# Editing a nanobody against UPF0235 protein A2103_04590

A lone tryptophan, set on a strand, is the most distinctive residue of this site on UPF0235 protein A2103_04590 from Gammaproteobacteria. The binder is a 122-residue nanobody, numbered sequentially rather than by an antibody scheme. Every structure here, and every gain, loss or tie, is a computed estimate rather than a measurement.

Target sequence: MRSDNFYHWEKENLIVQVHAQPRAKRDEIAGVYDHALKVRIKAPPVDGKANDYLCRFLADQFEVPIRQVILKSGEHDRKKRFQIHAPQKLPKEISADDKQNRTR

Starting nanobody: EVQLQASGGGLVQAGGSLRLSCAASGSSFKVAIMAWYRQSPGKERELVAKSSRFITEYADSVKGRFTISNDAAKNTVDLQMNSLKPEDTAVYYCNALPFPYYSGGSDLEEVWGQGTQVTVSS

Computed backbone of the complex, before any changes:
């Protein structure tokens, strides 16, 4: 597996470091920077609102119900760690930790 | 609601092979995780193999001998069991964690199928 230290798998759980950038023009995954997945969101940098918005955006991107997106740490920081249970879709920056190369 | 149907069990000689199949049916749904467990008499149920979209896990005792695979067209999960040993004798159960395709409100509820007996003779 290629080494990327911004995520790892714990069984079916994807653990991913996210760097949140609020007040963006659009919601998007903007690549990998400084060992984190950079995520731009339109939400203002108000704690609860930004975290809720980010969870919803991630749930959509990984195609899981919002309750399967869990903020593990970084509630008050831009660098946050998320657990995503059984994601059904992965962004291009994340590879399946899977030797059979399963898809769909 | 989702229902699981397991099949493919039977009697086989040591060294032989069997292929178990678990079919999921029900209303519109997507299966996030499917797994096979087994239980021998007097022992607790143990995981054999688990498959999600991107991650596969095997019990150490079956690695290299068993292969879990998905058939998206048939909505089934199969367990190919090769090089069978008498200690593989057990009732095998399939298990699924389904969720609907839509956004909005459905809870993840684990579902179990009926067991299928696998007996490996020496």
């Amino acid at each position: 597996m290629r080494s990327d230290n911004f995520y790892h798998w714990e069984k079916e759980n994807l653990i991913v470091q996210v760097h949140a950038q609020p007040r963006a023009k659009r919601d998007e995954i903007a690549g990998v920077y400084d060992h984190a997945l950079k995520v731009r969101i339109k939400a203002p940098p108000v704690d609860g609102k930004a975290n809720d918005y980010l969870c919803r955006f991630l749930a959509d991107q990984f195609e899981v119900p919002i309750r399967q997106v869990i903020l593990k740490s970084g509630e008050h920081d831009r660098k946050k760690r998320f657990q995503i249970h059984a994601p059904q879709k992965l962004p291009k920056e994340i590879s399946a930790d899977d030797k059979q190369n399963r898809t769909r | 609601e989702v229902q699981l149907q397991a099949s493919g069990g039977g009697l086989v000689q040591a060294g032989g092979s069997l292929r178990l199949s678990c079919a999921a049916s029900g209303s519109s749904f997507k299966v996030a995780i499917m797994a096979w467990y087994r239980q021998s008499p007097g022992k607790e149920r143990e995981l054999v193999a688990k498959s999600s979209r991107f991650i596969t896990e095997y019990a150490d005792s079956v690695k290299g001998r068993f292969t879990i695979s998905n058939d998206a067209a048939k909505n089934t999960v199969d367990l190919q069991m090769n090089s069978l040993k008498p200690e593989d004798t057990a009732v095998y159960y399939c298990n699924a964690l389904p969720f609907p395709y839509y956004s909005g409100g459905s809870d993840l509820e684990e579902v179990w199928g009926q067991g299928t007996q696998v007996t490996v003779s020496s």

Each variant is made from the working design, the best one so far. Edited residues belong to the binder, and the residues they touch belong to the target.

## F54Y and P98V

F54Y adds a hydroxyl in CDR2, and P98V replaces a CDR3 proline. The starting design has no reliable pose from which to read contacts. The variant's predicted binding far outperforms the start, and it becomes the working design.

Y54 nestles among target W9, P87, Q88, K89, L90 and A96, while V98 has no lasting contact. Removing proline may let CDR3 settle differently, but neither edit is tested alone.

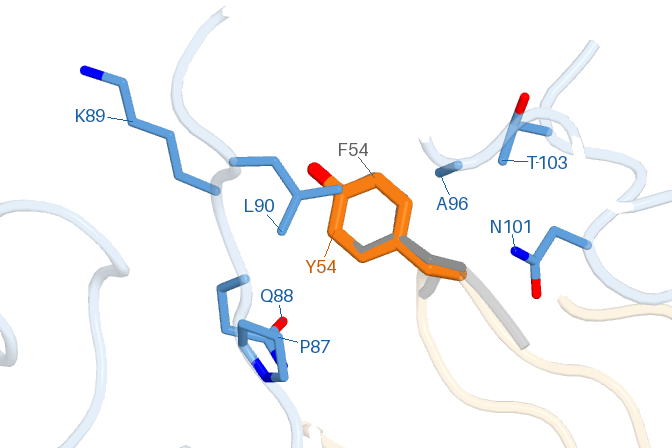
F54Y beside target P87, Q88, L90 and A96, with the old side chain gray, the new one orange and target residues blue. Each close-up shows one of several predicted models, with close polar atoms joined by dashes; the description keeps to bonds found in a majority of the models.

## S52V, T56S, F99S and G105R

Binder F99 rests against target P65 and Q88, S52 grazes E12, G105 grazes P65, and T56 has no steady partner. Here is what these edits do: they sharply lower predicted affinity.

No dependable pose remains. Losing the F99 ring is a plausible cause, though the other edits may contribute.

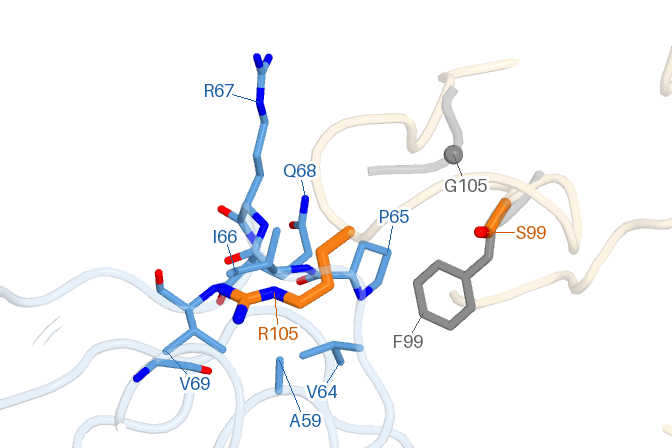
F99S and G105R near target P65, I66, R67 and Q68.

## I55L and L108F

Binder I55 lies against target W9, K11 and E12, and L108 against P65 and Q68. According to the prediction, these edits leave the binder about as good at holding the target, so the working design stays.

F108 adds contact with H85 and A86, but L55 keeps only K11 and binder Y54 loses K89. The gains and losses may cancel.

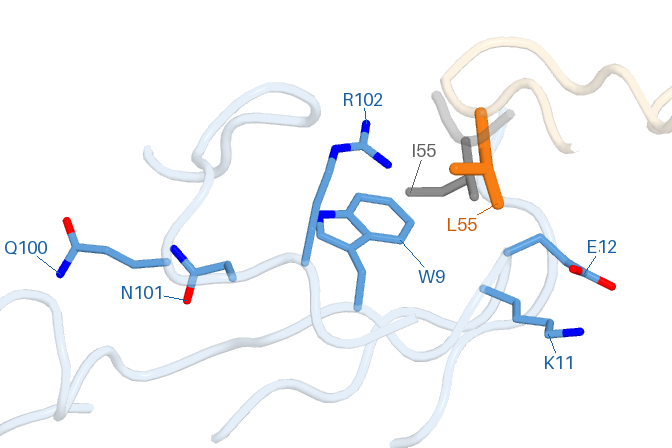
I55L beside target W9, K11 and E12.

## A32L, I55D, F99K and L108W

Binder A32 in CDR1 only brushes target A86 and Q88, whereas I55, F99 and L108 supply packing around W9 and P65. Of the two, the working design is by far the better predicted binder.

The variant cannot be placed reliably. Two hydrophobic side chains become charged, and D55 may also repel target E12.

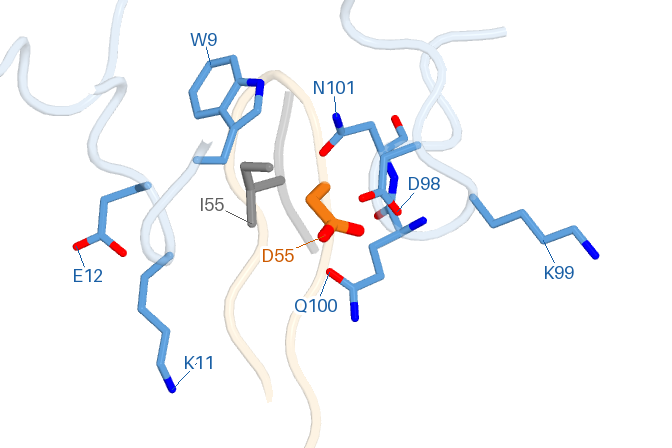
I55D near target W9, K11 and E12.

## Y54N and D107E

Binder Y54 occupies the patch between target W9 and L90, while D107 leans on R67 and hydrogen-bonds to Q68. The variant's computed binding falls far short of the working design's.

Its pose is uncertain. Asparagine probably cannot replace the ring's broad surface, and the longer glutamate may fit Q68 poorly.

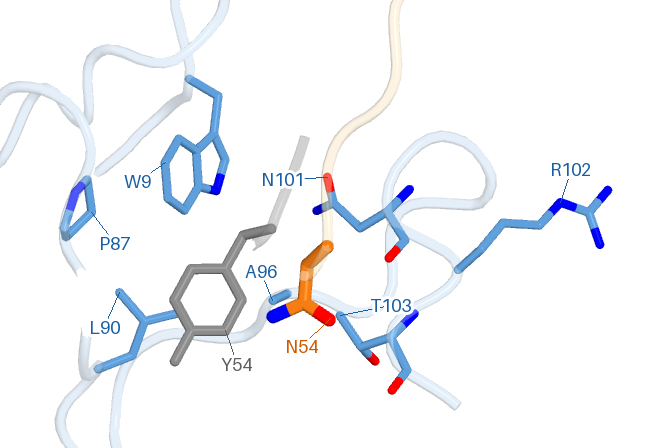
Y54N near target W9, P87, L90 and A96.

## R53I and S106V

Binder R53 lies along target Q88 and hydrogen-bonds to its backbone, and S106 shares a main-chain hydrogen bond with R67. What this pair does is greatly reduce expected affinity.

No trustworthy pose emerges. Isoleucine's side chain cannot donate a hydrogen bond, and branched valine may disturb the CDR3 backbone.

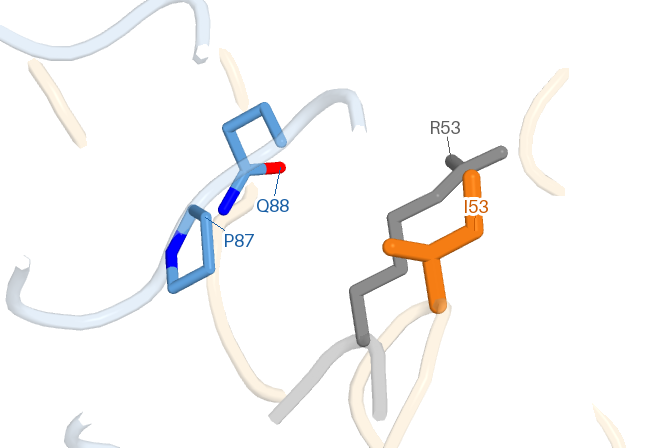
R53I beside target P87 and Q88.

## S52Y, Y54W, G105E and S106Q

All four positions grow. Binder S52 and G105 skim target E12 and P65, respectively, Y54 covers the W9 patch, and S106 bonds to R67. According to the prediction, the edits make the binder worse at holding the target.

Y52 meets W9, E12, A86 and P87, bonding to the P87 backbone. W54 keeps W9 and A96 but trades P87 through L90 for D97 and D98, and Q106 loses the R67 bond. The new contacts apparently do not repay those surrendered.

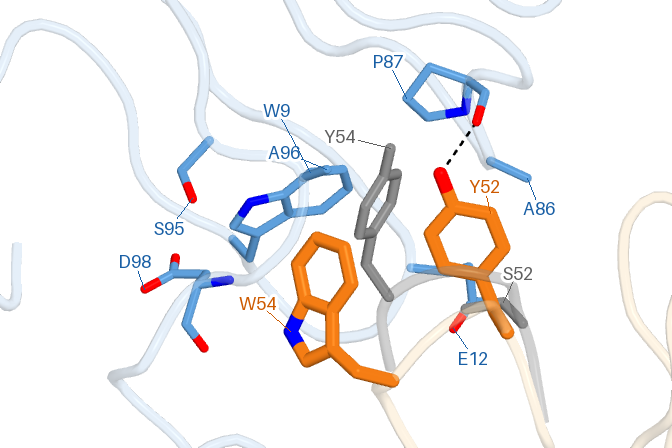
Y54W and S52Y near target W9, E12, P87 and A96.

## Y54F and I55T

Y54F removes the hydroxyl from the ring on the W9 patch, and I55T alters the residue touching target W9, K11 and E12. Between this variant and the working design, the far better modelled binder is the variant, and both edits carry forward.

F54 retains the ring's partners and gains a main-chain hydrogen bond with target D97. T55 keeps isoleucine's partners and also reaches D97. Threonine, still branched but smaller and polar, may suit these charged surroundings, although the two effects are not separated.

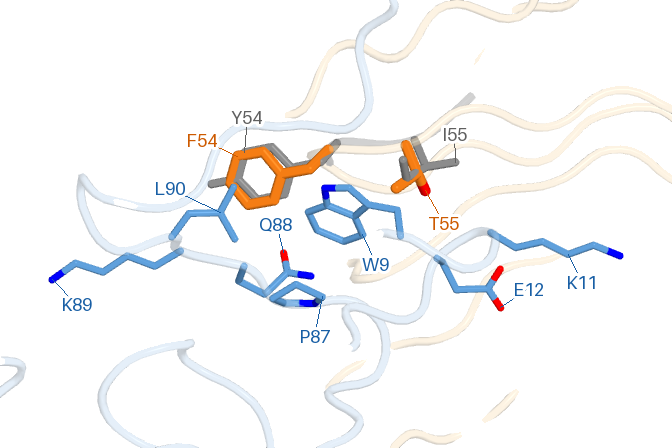
Y54F and I55T among target W9, K11, E12 and P87 through L90.

## R53Y, F54Y, T55I and D107S

Binder R53 bonds to target Q88, F54 and T55 engage W9 and D97, and D107 now forms a salt bridge with R67. In predicted binding, the variant greatly underperforms the working design.

It has no credible pose. Reversing the previous edits while removing two charged interface residues probably costs too much at once.

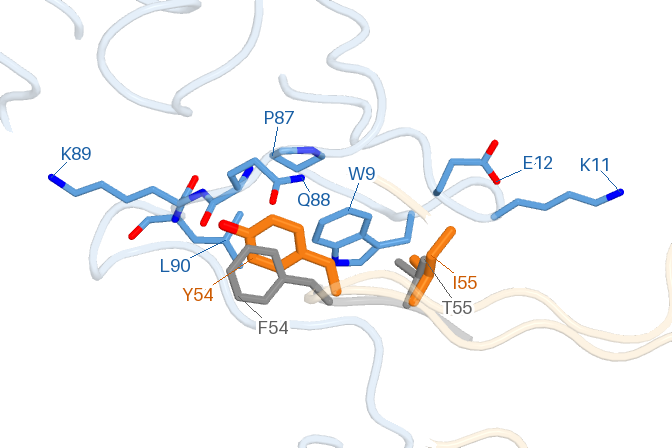
F54Y and T55I near target W9, K11, E12 and P87 through L90.

## P100N, Y101K, G104S and G105Y

None of these four CDR3 residues touches the target steadily. Their replacement does this to the binder: it raises predicted affinity. The variant becomes the working design.

S104 and Y105 both settle against I66 on a target helix. S104 shares a main-chain hydrogen bond with I66, and the Y105 backbone bonds to R67. N100 and K101 make no lasting contact, while binder K30 and D107 lose packing against Q88 and R67, respectively. The gain plausibly comes from exchanging flexible glycines for residues that engage the helix, though no edit is isolated.

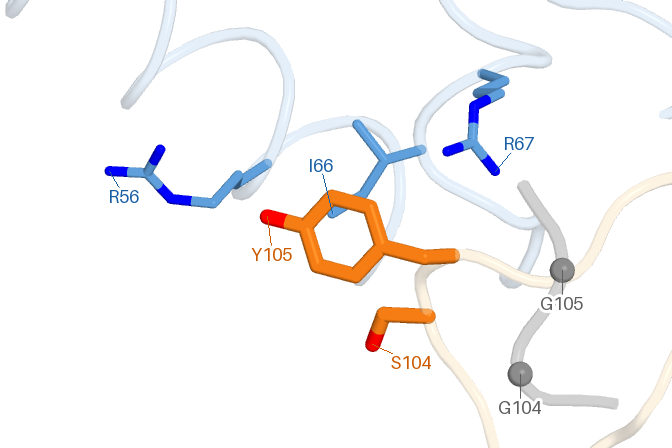
G105Y and G104S beside target R56, I66 and R67.

## F54A and T55I

Binder F54 spans the patch from target W9 to L90, and T55 touches W9, K11, E12 and D97. The prediction is that these edits make the binder much worse at holding the target.

The pose becomes unreliable. Alanine likely leaves the ring's space empty, and isoleucine may add to the cost.

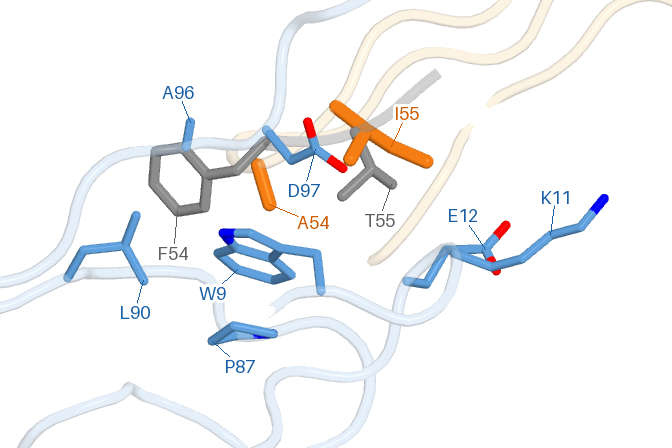
F54A and T55I near target W9, K11, L90 and D97.

## R53F and L108Y

Binder R53 hydrogen-bonds to the target Q88 backbone, and L108 rests on Q68. Of the two designs, the better computed binder is the working design.

F53 still touches Q88 but loses the bond. Y108 adds P65, H85 and A86, bonding to the backbones of the last two, while binder D107 exchanges its R67 salt bridge for packing and a Q68 hydrogen bond. The lost polar interactions may outweigh the added ones.

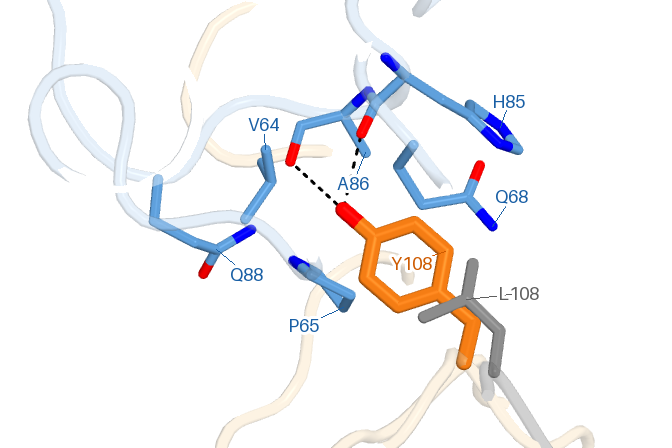
L108Y beside target P65, Q68, H85 and A86.

## S52R and Y105R

Arginine replaces binder S52, which just reaches target E12, and Y105, which engages I66 and R67. The variant's expected binding trails the working design's by a wide margin.

No convincing pose results. R52 may be too bulky, and R105 would bring positive charge near target R56 and R67.

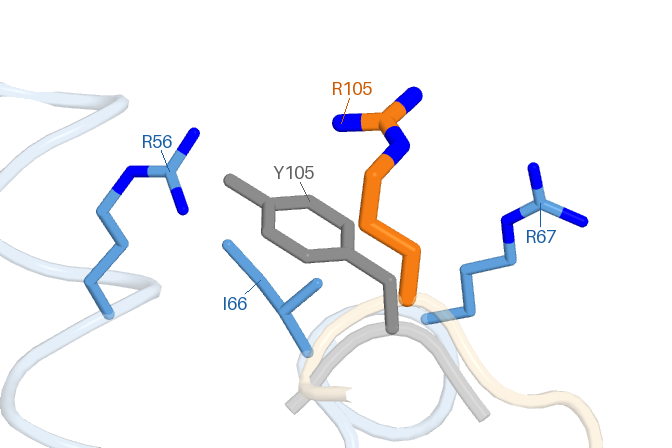
Y105R near target R56, I66 and R67.

## T55N and L97F

Binder T55 sits against target W9, K11, E12 and D97, while binder L97 grazes H85. Here is their joint effect: these edits lower modelled affinity.

N55 hydrogen-bonds to D97 and the K11 backbone but leaves W9, and F97 has no steady partner. Packing against W9 may be worth more than the new bonds, or F97 may unsettle CDR3.

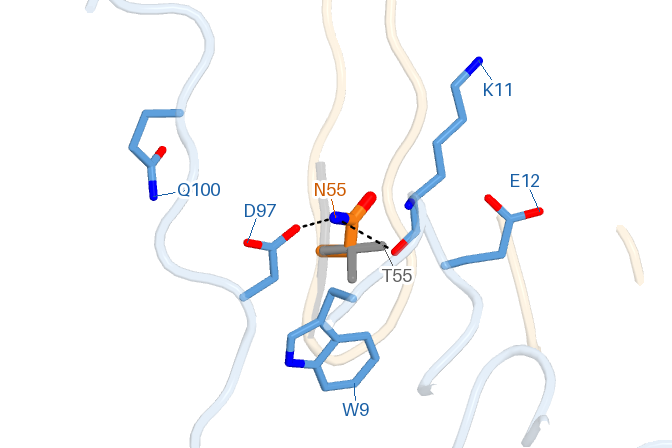
T55N among target W9, K11, E12 and D97.

## T56L, L97P, S106K and L108I

Binder T56 now hydrogen-bonds to target Q100, and L108 rests on Q68. L97 lightly touches H85, as S106 does P65 and R67. According to the prediction, the variant is far worse at holding the target.

Its placement is unresolved. Possible reasons include the lost threonine hydroxyl, a proline constraining CDR3, and lysine approaching target R67.

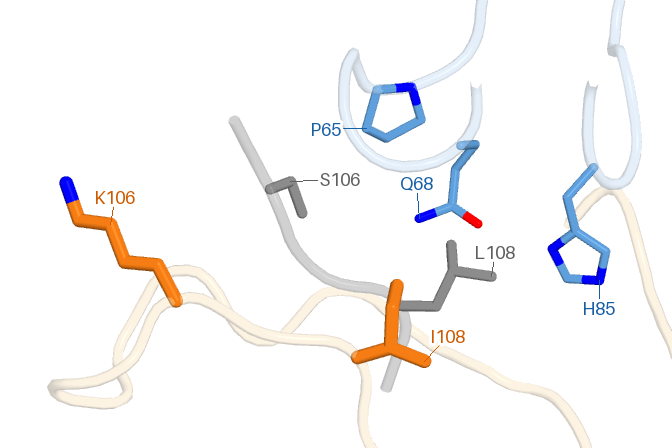
L108I and S106K near target P65, Q68 and H85.

## V31N, A32N, F54Y and F99Q

Binder V31 and A32 both brush target Q88, F54 covers the W9 patch, and F99 lies against P65 and Q88. Of the variant and the working design, the latter is predicted to bind far better.

The variant finds no reliable pose. Tyrosine at 54 is compatible with a pose in earlier designs, so suspicion falls more on losing F99 or making CDR1 more polar.

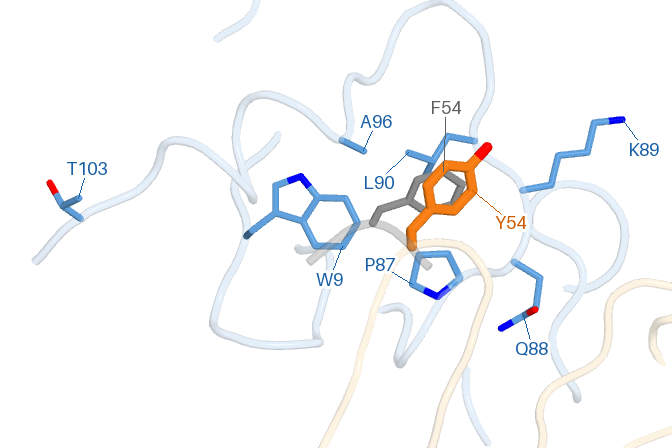
F54Y beside target W9, P87 through L90, and A96.

## F54W and S104Y

These edits enlarge binder F54, on the W9 patch, and S104, against target I66. In computed binding, the variant underperforms the working design.

Both positions keep their partners. W54 adds a hydrogen bond to the P87 backbone, and Y104 packs against and bonds to R56. The contacts do not explain the decline.

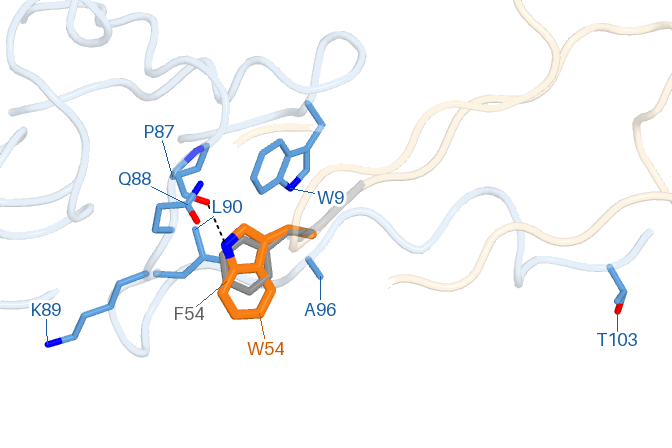
F54W beside target W9, P87 through L90, and A96.

## The design with I55T, P98V, P100N, Y101K, G104S and G105Y

The best design overall carries these six edits and is predicted to bind far better than the start. Position 54 is back to its original phenylalanine.

Final nanobody: EVQLQASGGGLVQAGGSLRLSCAASGSSFKVAIMAWYRQSPGKERELVAKSSRFTTEYADSVKGRFTISNDAAKNTVDLQMNSLKPEDTAVYYCNALVFNKYSSYSDLEEVWGQGTQVTVSS

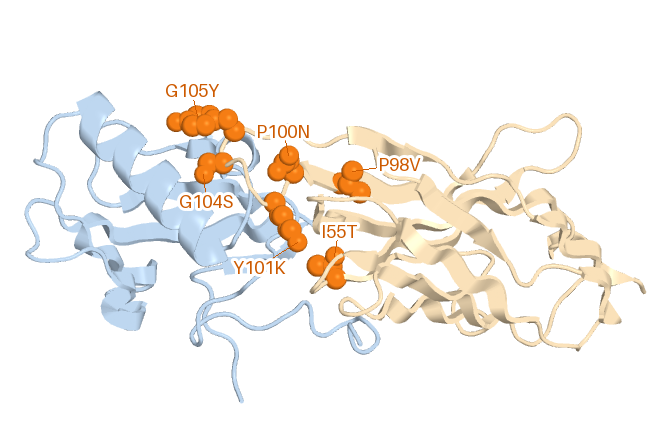
The whole final complex, with the target pale blue, the binder pale orange and side chains that differ from the start as orange spheres.

## What this target wants from a binder

In CDR2, the predictions favor phenylalanine at binder 54, against target W9, P87 through L90, and A96. Beside it they favor arginine at 53 bonding to the Q88 backbone, a small polar threonine at 55 that still touches W9, and T56 bonding to Q100.

In CDR3, they favor the F99 ring against target P65 and Q88, S104 and Y105 along I66, acidic D107 opposite R67, and a hydrophobic residue at 108 against Q68. Binder K30, K50 and E57 form modelled salt bridges with target E63, E12 and K11, respectively, though no variant tests them.

The predictions disfavor variants that remove the rings at 54 or 99, put tryptophan at 54, replace R53, or bring positive charge toward target R67. These lessons all come from combined edits, so each is an inference. Additional contacts alone do not ensure better predicted binding.